The surface this nanobody covers is a stretch of beta strands and neighbouring loops, where methionines, histidines and hydrophobic side chains lie alongside positively charged ones. It belongs to the copper chaperone PCu(A)C from an Alphaproteobacteria bacterium.

Target sequence: MKISHCTFLFLLSVFFMGANAHAEHNCARDAFAFASLKGVAHGAAFMTLHNPTKHEWNITKVTSDRAARTELHDHEHNAQGVMRMVHLKQLTIPAGASVSLAPSGKHVMLFDVKTPLVAGESFTVVFSDNNHIVCTVPITVRDR

Starting nanobody: EVQLVESGGGLVQAGGSLRLSCVASGIILGGMILAWYRQPPGNERDWVATIYGEKTTYADSVKGRFTVSRDNAKNTLYLQMNSLEPEDTATYYCWDLYDDIWGQGTLVTVSS

The two are predicted to dock like this:
């Protein structure tokens, strides 16, 4: 009878899925970073973030063990169409919505990466709403 | 829309100096990670210097001779090259990590 609810909430709801590998929805797709160029100890990561939950995300922190500091950044345009890079203090993703982090748009900055990023490696970026982790993303490093 | 344009290259005698400029349009350079690379004739592009904020780093071959700087009011990245040697002959490029954009390059020829 333990079935009736747990995952079965299938019958009724999705919230007590039976511990499955994939009852859970991916919170990110197409996640990558470019391999490091010689002489530059910084990098950027890109992905599409998806909020599969019924609650809004207010992401205020991004971290990675691969870099000394990690930040969300975006381009702002002024009235003349000139772009400026800005540090995003918060990224809001409504329930069920997706946000693109792409070159020349919103992205994850990696400052002072601990070892150069080499194509084929993988590392992790973690997004948090205050102190609560909402998404952990494996990043694949690829050539430019 | 975003462009980087290098200038200031030319022919110079060994021991001389040049200042290269990289002017940006479509984006403000302040706060960006910027670098100079160079490509000697027949060779691969190689790193020269990087600037981010007040932090600068240099390839060993140019330390003490080259200085990278930024003038935010002019939206321009500079490379001051002193005590030039024939092995400094190359096309010099500026690069913007954020947009992964290169300029078209400016040629420096150092005669012996």
């Amino acid at each position: 009878m333990k079935i009736s609810h747990c995952t079965f909430l299938f019958l009724l709801s999705v919230f007590f899925m039976g511990a499955n590998a994939h009852a859970e929805h991916n919170c990110a797709r197409d996640a990558f970073a470019f391999a490091s160029l010689k002489g530059v100890a910084h990098g950027a990561a890109f992905m599409t973030l998806h909020n599969p939950t019924k609650h809004e995300w207010n992401i205020t922190k991004v971290t990675s063990d691969r870099a000394a500091r990690t930040e969300l950044h975006d381009h702002e345009h002024n009235a003349q169409g000139v772009m400026r890079m800005v540090h995003l203090k918060q990224l809001t993703i409504p329930a069920g919505a997706s946000v693109s982090l792409a070159p020349s748009g919103k992205h994850v900055m990696l400052f002072d990466v601990k070892t150069p990023l080499v194509a084929g490696e993988s590392f992790t970026v973690v997004f948090s709403d205050n102190n609560h982790i909402v998404c952990t993303v494996p990043i694949t490093v690829r050539d430019r | 829309e975003v462009q980087l344009v290098e200038s200031g290259g030319g022919l110079v005698q060994a021991g001389g100096s040049l200042r290269l400029s990289c002017v940006a349009s479509g984006i403000i350079l302040g706060g960006m990670i910027l670098a100079w690379y160079r490509q000697p004739p027949g060779n691969e592009r190689d790193w020269v210097a990087t600037i981010y904020g007040e932090k600068t780093t240099y390839a060993d071959s140019v330390k003490g001779r080259f200085t990278v700087s930024r003038d935010n009011a002019k939206n321009t990245l500079y490379l001051q090259m002193n005590s030039l040697e024939p092995e400094d002959t190359a096309t010099y490029y500026c690069w913007d990590l954020y947009d992964d954009i290169w300029g078209q390059g400016t040629l420096v020829t150092v005669s012996s």

Every structure and every effect on binding described here is computed, not measured. Residues are numbered sequentially along each chain, not by an antibody scheme. Each variant swaps binder residues in the running best, which is initially the starting nanobody and changes only when a variant improves on it.

## Variant 1: CDR1 and CDR2

Binder Ile27 rests against target Met83, and binder Tyr52 against target Phe111. What do Ile27Asn and Tyr52Trp do together?

Prediction: Computed affinity falls steeply. Both positions keep their partners and Trp52 adds target His42, but binder Gly26 and Ile28 lose their backbone hydrogen bonds to target Met83. Losing that pairing is a plausible cause.

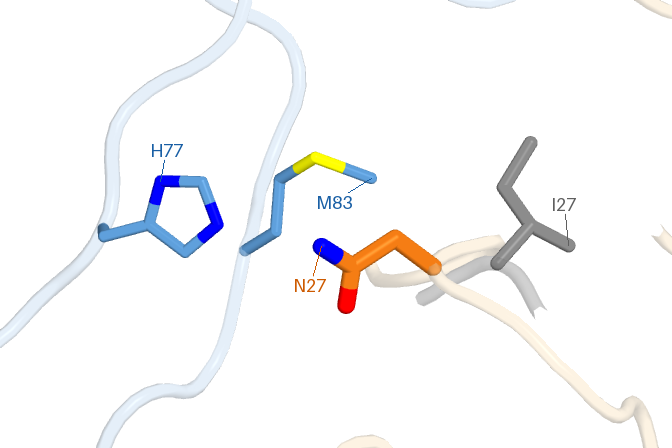
Ile27Asn near target His77 and Met83, with the old binder overlaid on the new pose, the old side chain gray, the new one orange and target residues blue. Here and below, any dashes link polar atoms that lie close in one sampled model; the discussion ignores those that don't recur across predictions.

## Variant 2: Two tyrosines

Binder Thr57 in CDR2 grazes target Gly39, while Trp95 in CDR3 covers target Leu37 and Val40. How do Thr57Tyr and Trp95Tyr fare?

Prediction: Modelled affinity falls a long way. No reliable pose emerges, so there are no contacts to explain the loss.

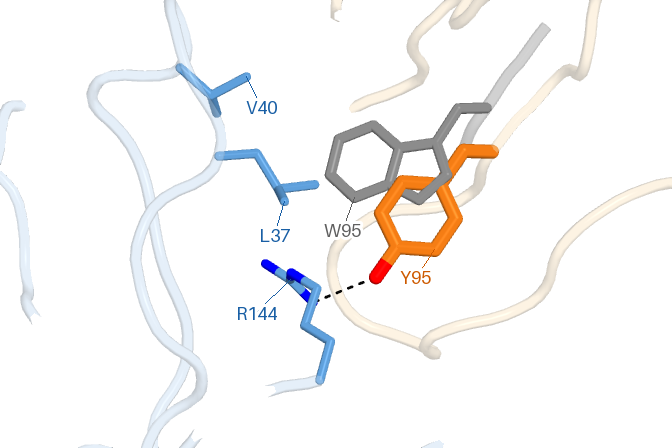
Trp95Tyr with target Leu37, Val40 and Arg144.

## Variant 3: A charge in CDR1

Binder Gly30 has no consistent contact with the target. Does Gly30Glu matter?

Prediction: Expected affinity rises, and Glu30 joins the running best. It forms a salt bridge with target Arg84. The gain likely comes from pairing opposite charges where glycine has no side chain to offer.

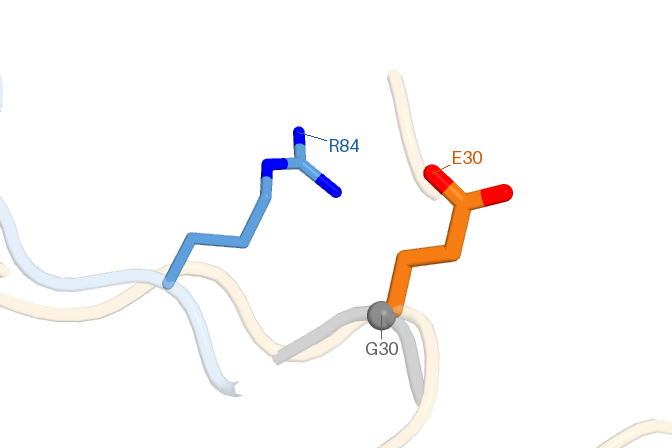
Gly30Glu beside target Arg84.

## Variant 4: Positions 26 and 95

Binder Gly26 pairs with the backbone of target Met83, and binder Trp95 lies on target Leu37 and Val40. What follows from Gly26Tyr and Trp95Ile?

Prediction: There is a large fall in computed affinity. Tyr26 keeps the backbone bond, but Ile95 finds no steady partner, and binder Trp102 leaves target Leu37. Isoleucine may be too small to replace tryptophan's broad ring, though Tyr26 could contribute.

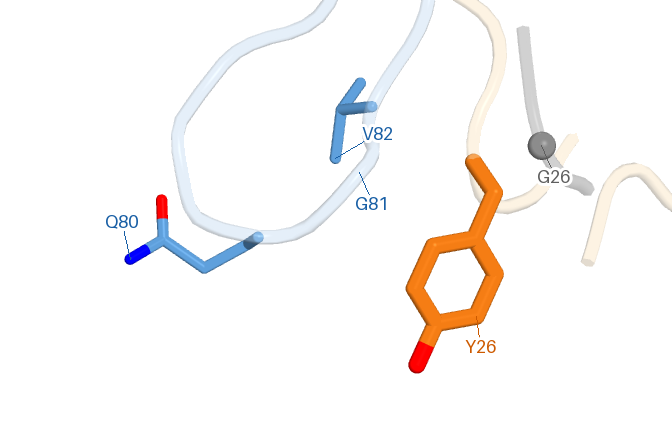
Gly26Tyr near target Gln80, Gly81 and Val82.

## Variant 5: Positions 52 and 100

Binder Tyr52 meets target Phe111, and Asp100 in CDR3 forms a salt bridge with target Arg144. What about Tyr52Val with Asp100Tyr?

Prediction: Modelled affinity falls sharply. Tyr100 spreads over target Phe34, Ala44, Phe46 and Arg144, while Val52 only brushes target His42. The added packing apparently cannot repay the lost salt bridge and aromatic contact.

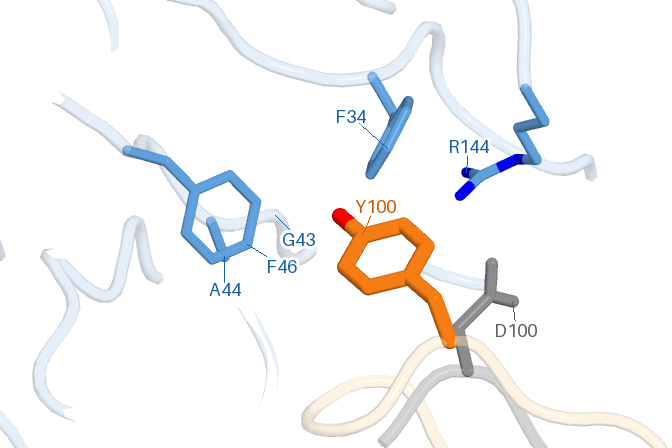
Asp100Tyr among target Phe34, Gly43, Ala44, Phe46 and Arg144.

## Variant 6: Reversing a charge

The same binder residues again start out against target Phe111 and Arg144. How do Tyr52Leu and Asp100Lys compare with the running best?

Prediction: Expected affinity falls far below it. Leu52 reaches target His42 and Phe111, but Lys100 turns to target Phe34, and binder Trp102 loses target Leu37. A positive lysine cannot form the salt bridge with Arg144, which probably contributes.

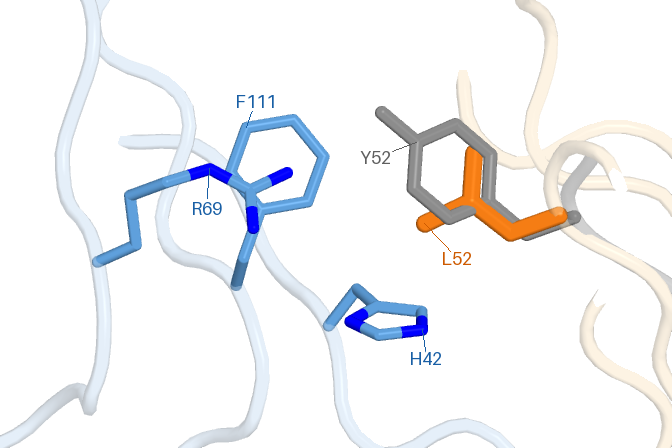
Tyr52Leu with target His42, Arg69 and Phe111.

## Variant 7: Two hydroxyls

Ile33 in CDR1 touches target His42 and Phe111, and Leu97 in CDR3 sits against target His42, Gly43 and Met109. What happens with Ile33Ser and Leu97Thr?

Prediction: The pair brings a steep fall in computed affinity. Both new residues hydrogen-bond to His42, but nearby packing against target Leu37 and Val40 thins. Hydroxyls must shed water to enter an interface, so their bonds may be worth less than the hydrophobic contacts they replace.

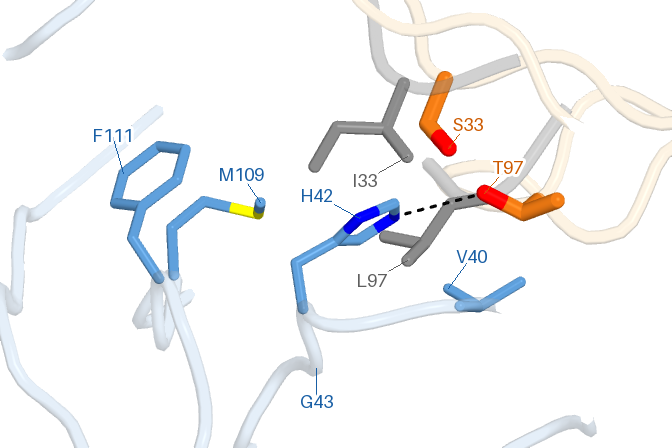
Leu97Thr and Ile33Ser around target Val40, His42, Gly43, Met109 and Phe111.

## Variant 8: Smaller side chains in CDR3

Binder Trp95 covers target Leu37 and Val40, while binder Asp99 skims target His75 and Met83. Where do Trp95Ala and Asp99Ser lead?

Prediction: Modelled affinity falls heavily. Ser99 hydrogen-bonds to His75, but Ala95 makes no lasting contact, and binder Thr50 loses its bond to target Gly39. As in variant 4, the missing tryptophan is a likely suspect.

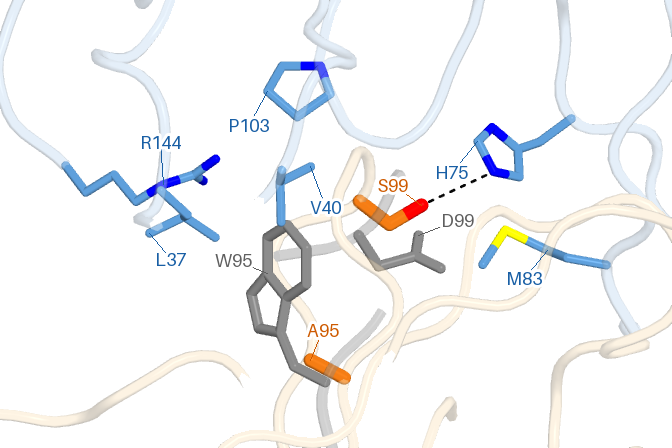
Trp95Ala and Asp99Ser with target Leu37, Val40, His75 and Met83.

## Variant 9: Positions 50 and 97

Thr50 in CDR2 hydrogen-bonds to the backbone of target Gly39, and binder Leu97 contacts target His42, Gly43 and Met109. What do Thr50Ser and Leu97Gln change?

Prediction: Expected affinity falls by a wide margin. Ser50 preserves the bond, whereas Gln97 leaves His42 and Gly43 to lie on target Met85 and Met109, which binder Tyr98 gives up. The longer, polar glutamine may be displacing its neighbour.

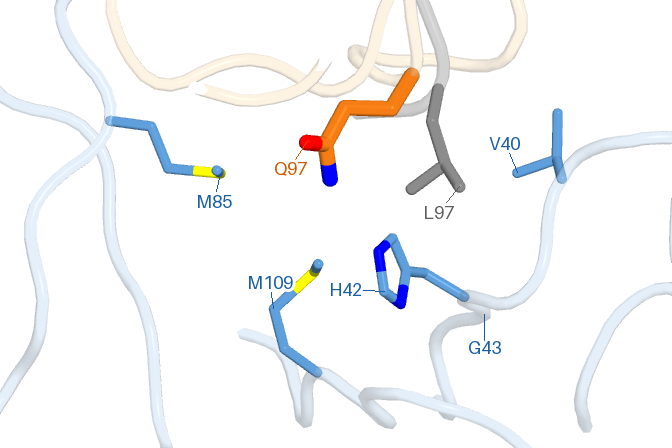
Leu97Gln near target His42, Gly43, Met85 and Met109.

## Variant 10: The CDR3 aromatics

Binder Trp95 meets target Leu37 and Val40, and binder Tyr98 lies against target Met85, His107 and Met109. What comes of Trp95Tyr with Tyr98Gly?

Prediction: Computed affinity falls sharply. Tyr95 keeps Leu37 and hydrogen-bonds to target Arg144 but loses Val40, while Gly98 hardly reaches its old partners. Reduced packing at either site could be responsible.

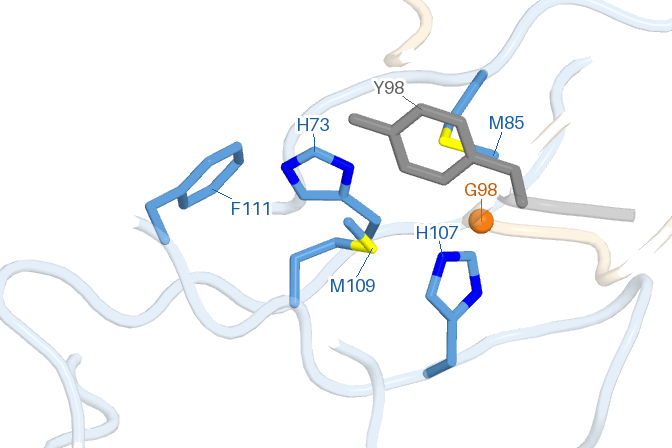
Tyr98Gly facing target Met85, His107 and Met109.

## Variant 11: Leucine and proline

Binder Tyr52 leans on target Phe111, and binder Leu97 on target His42, Gly43 and Met109. How does the design respond to Tyr52Leu and Leu97Pro?

Prediction: Its modelled affinity falls greatly. Leu52 touches His42 and Phe111, while Pro97 trades leucine's packing for a backbone hydrogen bond to target Arg144. Binder framework residues Tyr37 and Asp46 both release target Lys38, suggesting that the nanobody shifts on the surface.

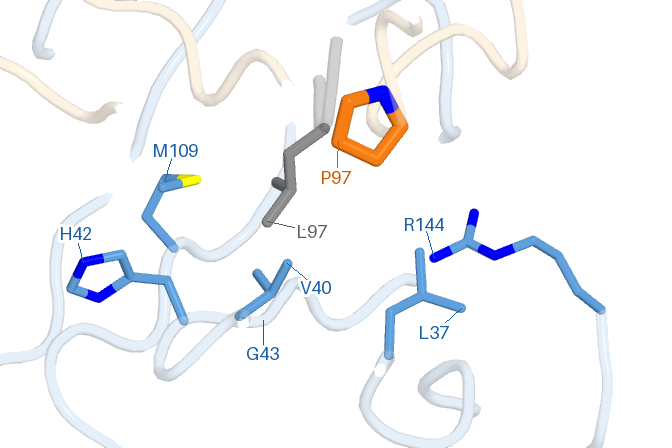
Leu97Pro with target Leu37, His42, Gly43, Met109 and Arg144.

## Variant 12: Valine and phenylalanine

Binder Ile33 and Tyr52 share target Phe111, and Ile33 also touches target His42. What is the effect of Ile33Val and Tyr52Phe?

Prediction: Expected affinity holds about level, so neither swap is adopted here. Val33 keeps only His42, while Phe52 contacts both His42 and Phe111. The patch stays covered by nonpolar side chains, which may explain the tolerance.

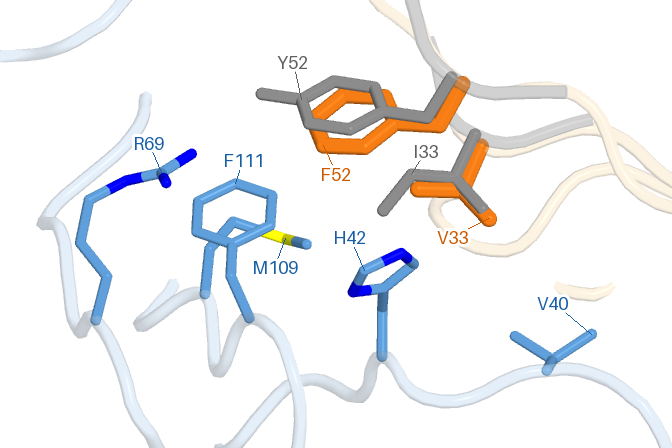
Ile33Val and Tyr52Phe near target His42, Met109 and Phe111.

## Variant 13: Valine and isoleucine

Binder Ile33 contacts target His42 and Phe111, and binder Tyr98 contacts target Met85, His107 and Met109. What if Ile33Val comes with Tyr98Ile?

Prediction: Computed affinity rises, and both swaps enter the running best. Val33 touches just His42, and Ile98 retains the tyrosine's partners. A compact aliphatic side chain may suit those methionines, but the contacts do not explain the gain, and neither swap is tested alone.

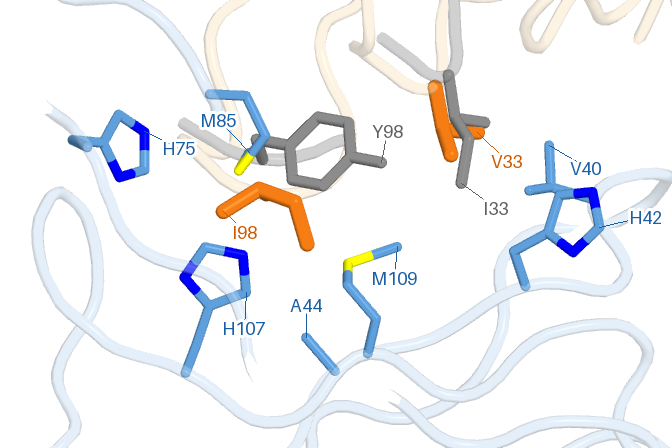
Tyr98Ile and Ile33Val with target His42, Met85, His107 and Met109.

## Variant 14: Glycine and proline

Binder Leu97 now rests on target His42 and Gly43, with binder Tyr52 still on target Phe111. How do Tyr52Gly and Leu97Pro turn out?

Prediction: Modelled affinity falls. Gly52 merely grazes His42, and Pro97 moves to target Val40, with a backbone hydrogen bond to target Arg144. Both positions give up their earlier packing, the probable cost.

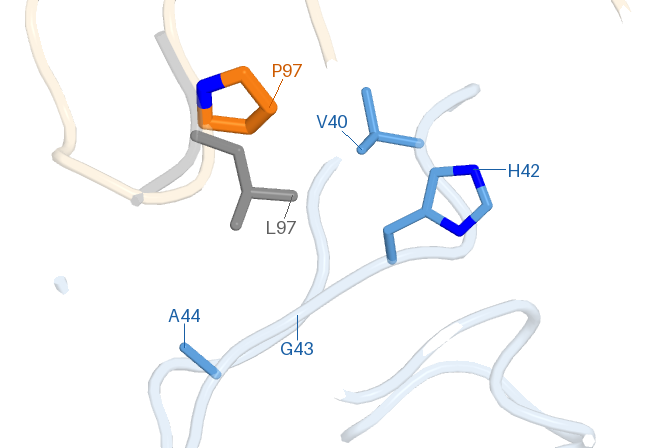
Leu97Pro beside target Val40, His42, Gly43 and Ala44.

## Variant 15: Positions 32 and 99

In the running best, Met32 in CDR1 touches target Met85, and Asp99 in CDR3 hydrogen-bonds to target His75 and Ser104. What do Met32Arg and Asp99Phe bring?

Prediction: A rise in expected affinity carries both swaps forward. Arg32 now hydrogen-bonds to His75, Phe99 nestles against target His75, Met83, Pro103 and Ser104, and binder Ile98 also reaches Pro103. The swaps may cooperate, with arginine supplying the polar bond while the ring buries more surface.

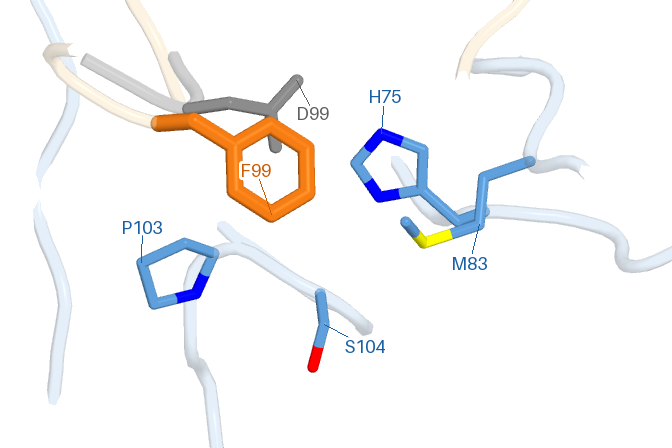
Asp99Phe among target His75, Met83, Pro103 and Ser104.

## Variant 16: Methionine and proline

With binder Tyr52 on target Phe111 and binder Leu97 on target His42 and Gly43, what results from Tyr52Met and Leu97Pro?

Prediction: Computed affinity falls steeply. Met52 contacts His42 and Phe111, Pro97 again turns to target Val40 and Arg144, and binder Ile98 and Trp102 lose target Pro103 and Leu37, respectively. Proline's rigid backbone may distort CDR3, although it always comes with a swap at position 52.

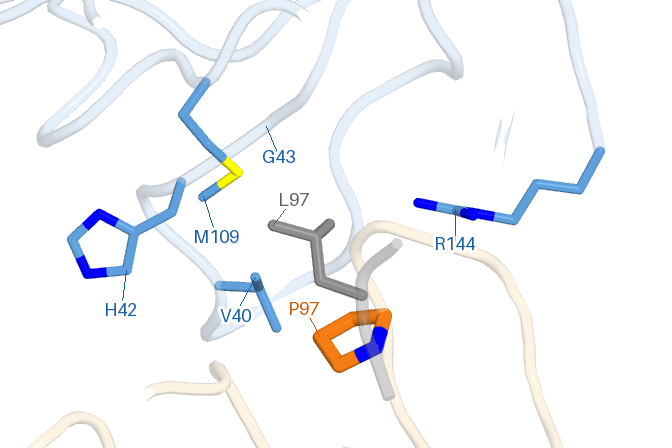
Leu97Pro near target Val40, His42, Gly43, Met109 and Arg144.

## Variant 17: Tryptophan in CDR2

Binder Tyr52 sets its ring against target Phe111. What does Tyr52Trp do alone?

Prediction: Modelled affinity is essentially unchanged, and tyrosine stays. Trp52 keeps Phe111 and adds target His42, so a larger ring seems to fit without benefit. This points to Ile27Asn as the likelier problem in variant 1, though the surrounding design differs.

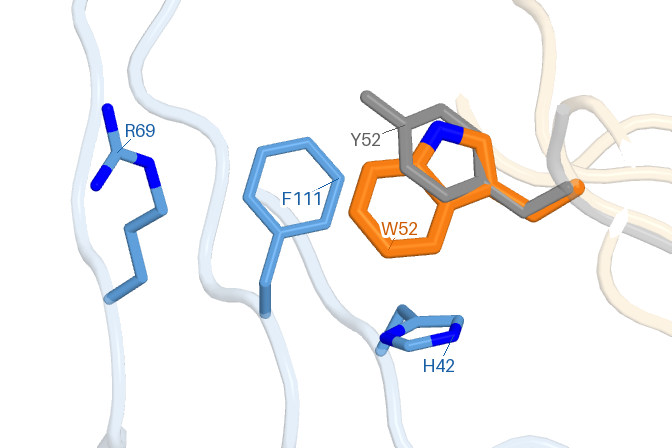
Tyr52Trp with target His42, Arg69 and Phe111.

## The resulting design

The overall best is variant 15, which carries Gly30Glu, Met32Arg, Ile33Val, Tyr98Ile and Asp99Phe. Its predicted affinity is far above that of the starting nanobody, and its interface is modelled with confidence.

Final sequence: EVQLVESGGGLVQAGGSLRLSCVASGIILEGRVLAWYRQPPGNERDWVATIYGEKTTYADSVKGRFTVSRDNAKNTLYLQMNSLEPEDTATYYCWDLIFDIWGQGTLVTVSS

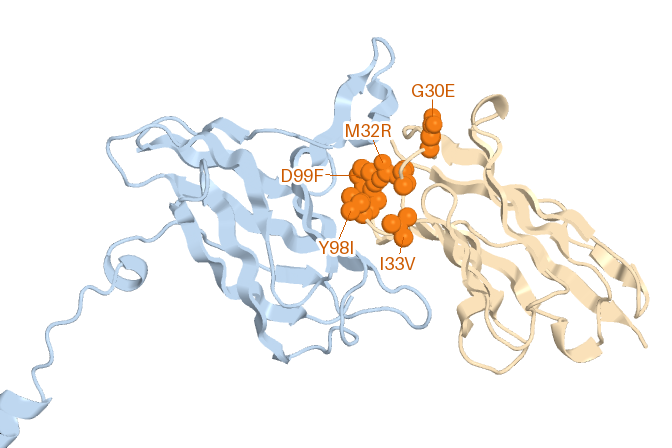
The final complex, with the target pale blue, the binder pale orange and side chains that differ from the start as orange spheres.

## What this target wants

The predictions favor a hydrophobic CDR3: Trp95 over target Leu37 and Val40, Leu97 against target His42 and Gly43, Ile98 against target Pro103, His107 and Met109, and Phe99 beside target His75 and Met83. Nearby, they favor a small aliphatic residue at binder position 33 and an aromatic one at 52, facing target His42 and Phe111.

Polar contacts complete the favored interface. Binder Glu30, Asp46 and Asp100 pair with target Arg84, Lys38 and Arg144, respectively, and binder Arg32 bonds to target His75. The CDR1 backbone pairs with target Met83, while binder Tyr37 and Thr50 hold the target backbone at Lys38 and Gly39.

In the binder, the predictions disfavor shrinking Trp95, putting proline or a polar residue at 97, leaving 98 without a side chain, removing the negative charge at 100, and disturbing the CDR1 backbone pairing. These cautions all come from paired swaps, so they are best supported where the pattern repeats, at positions 95 and 97.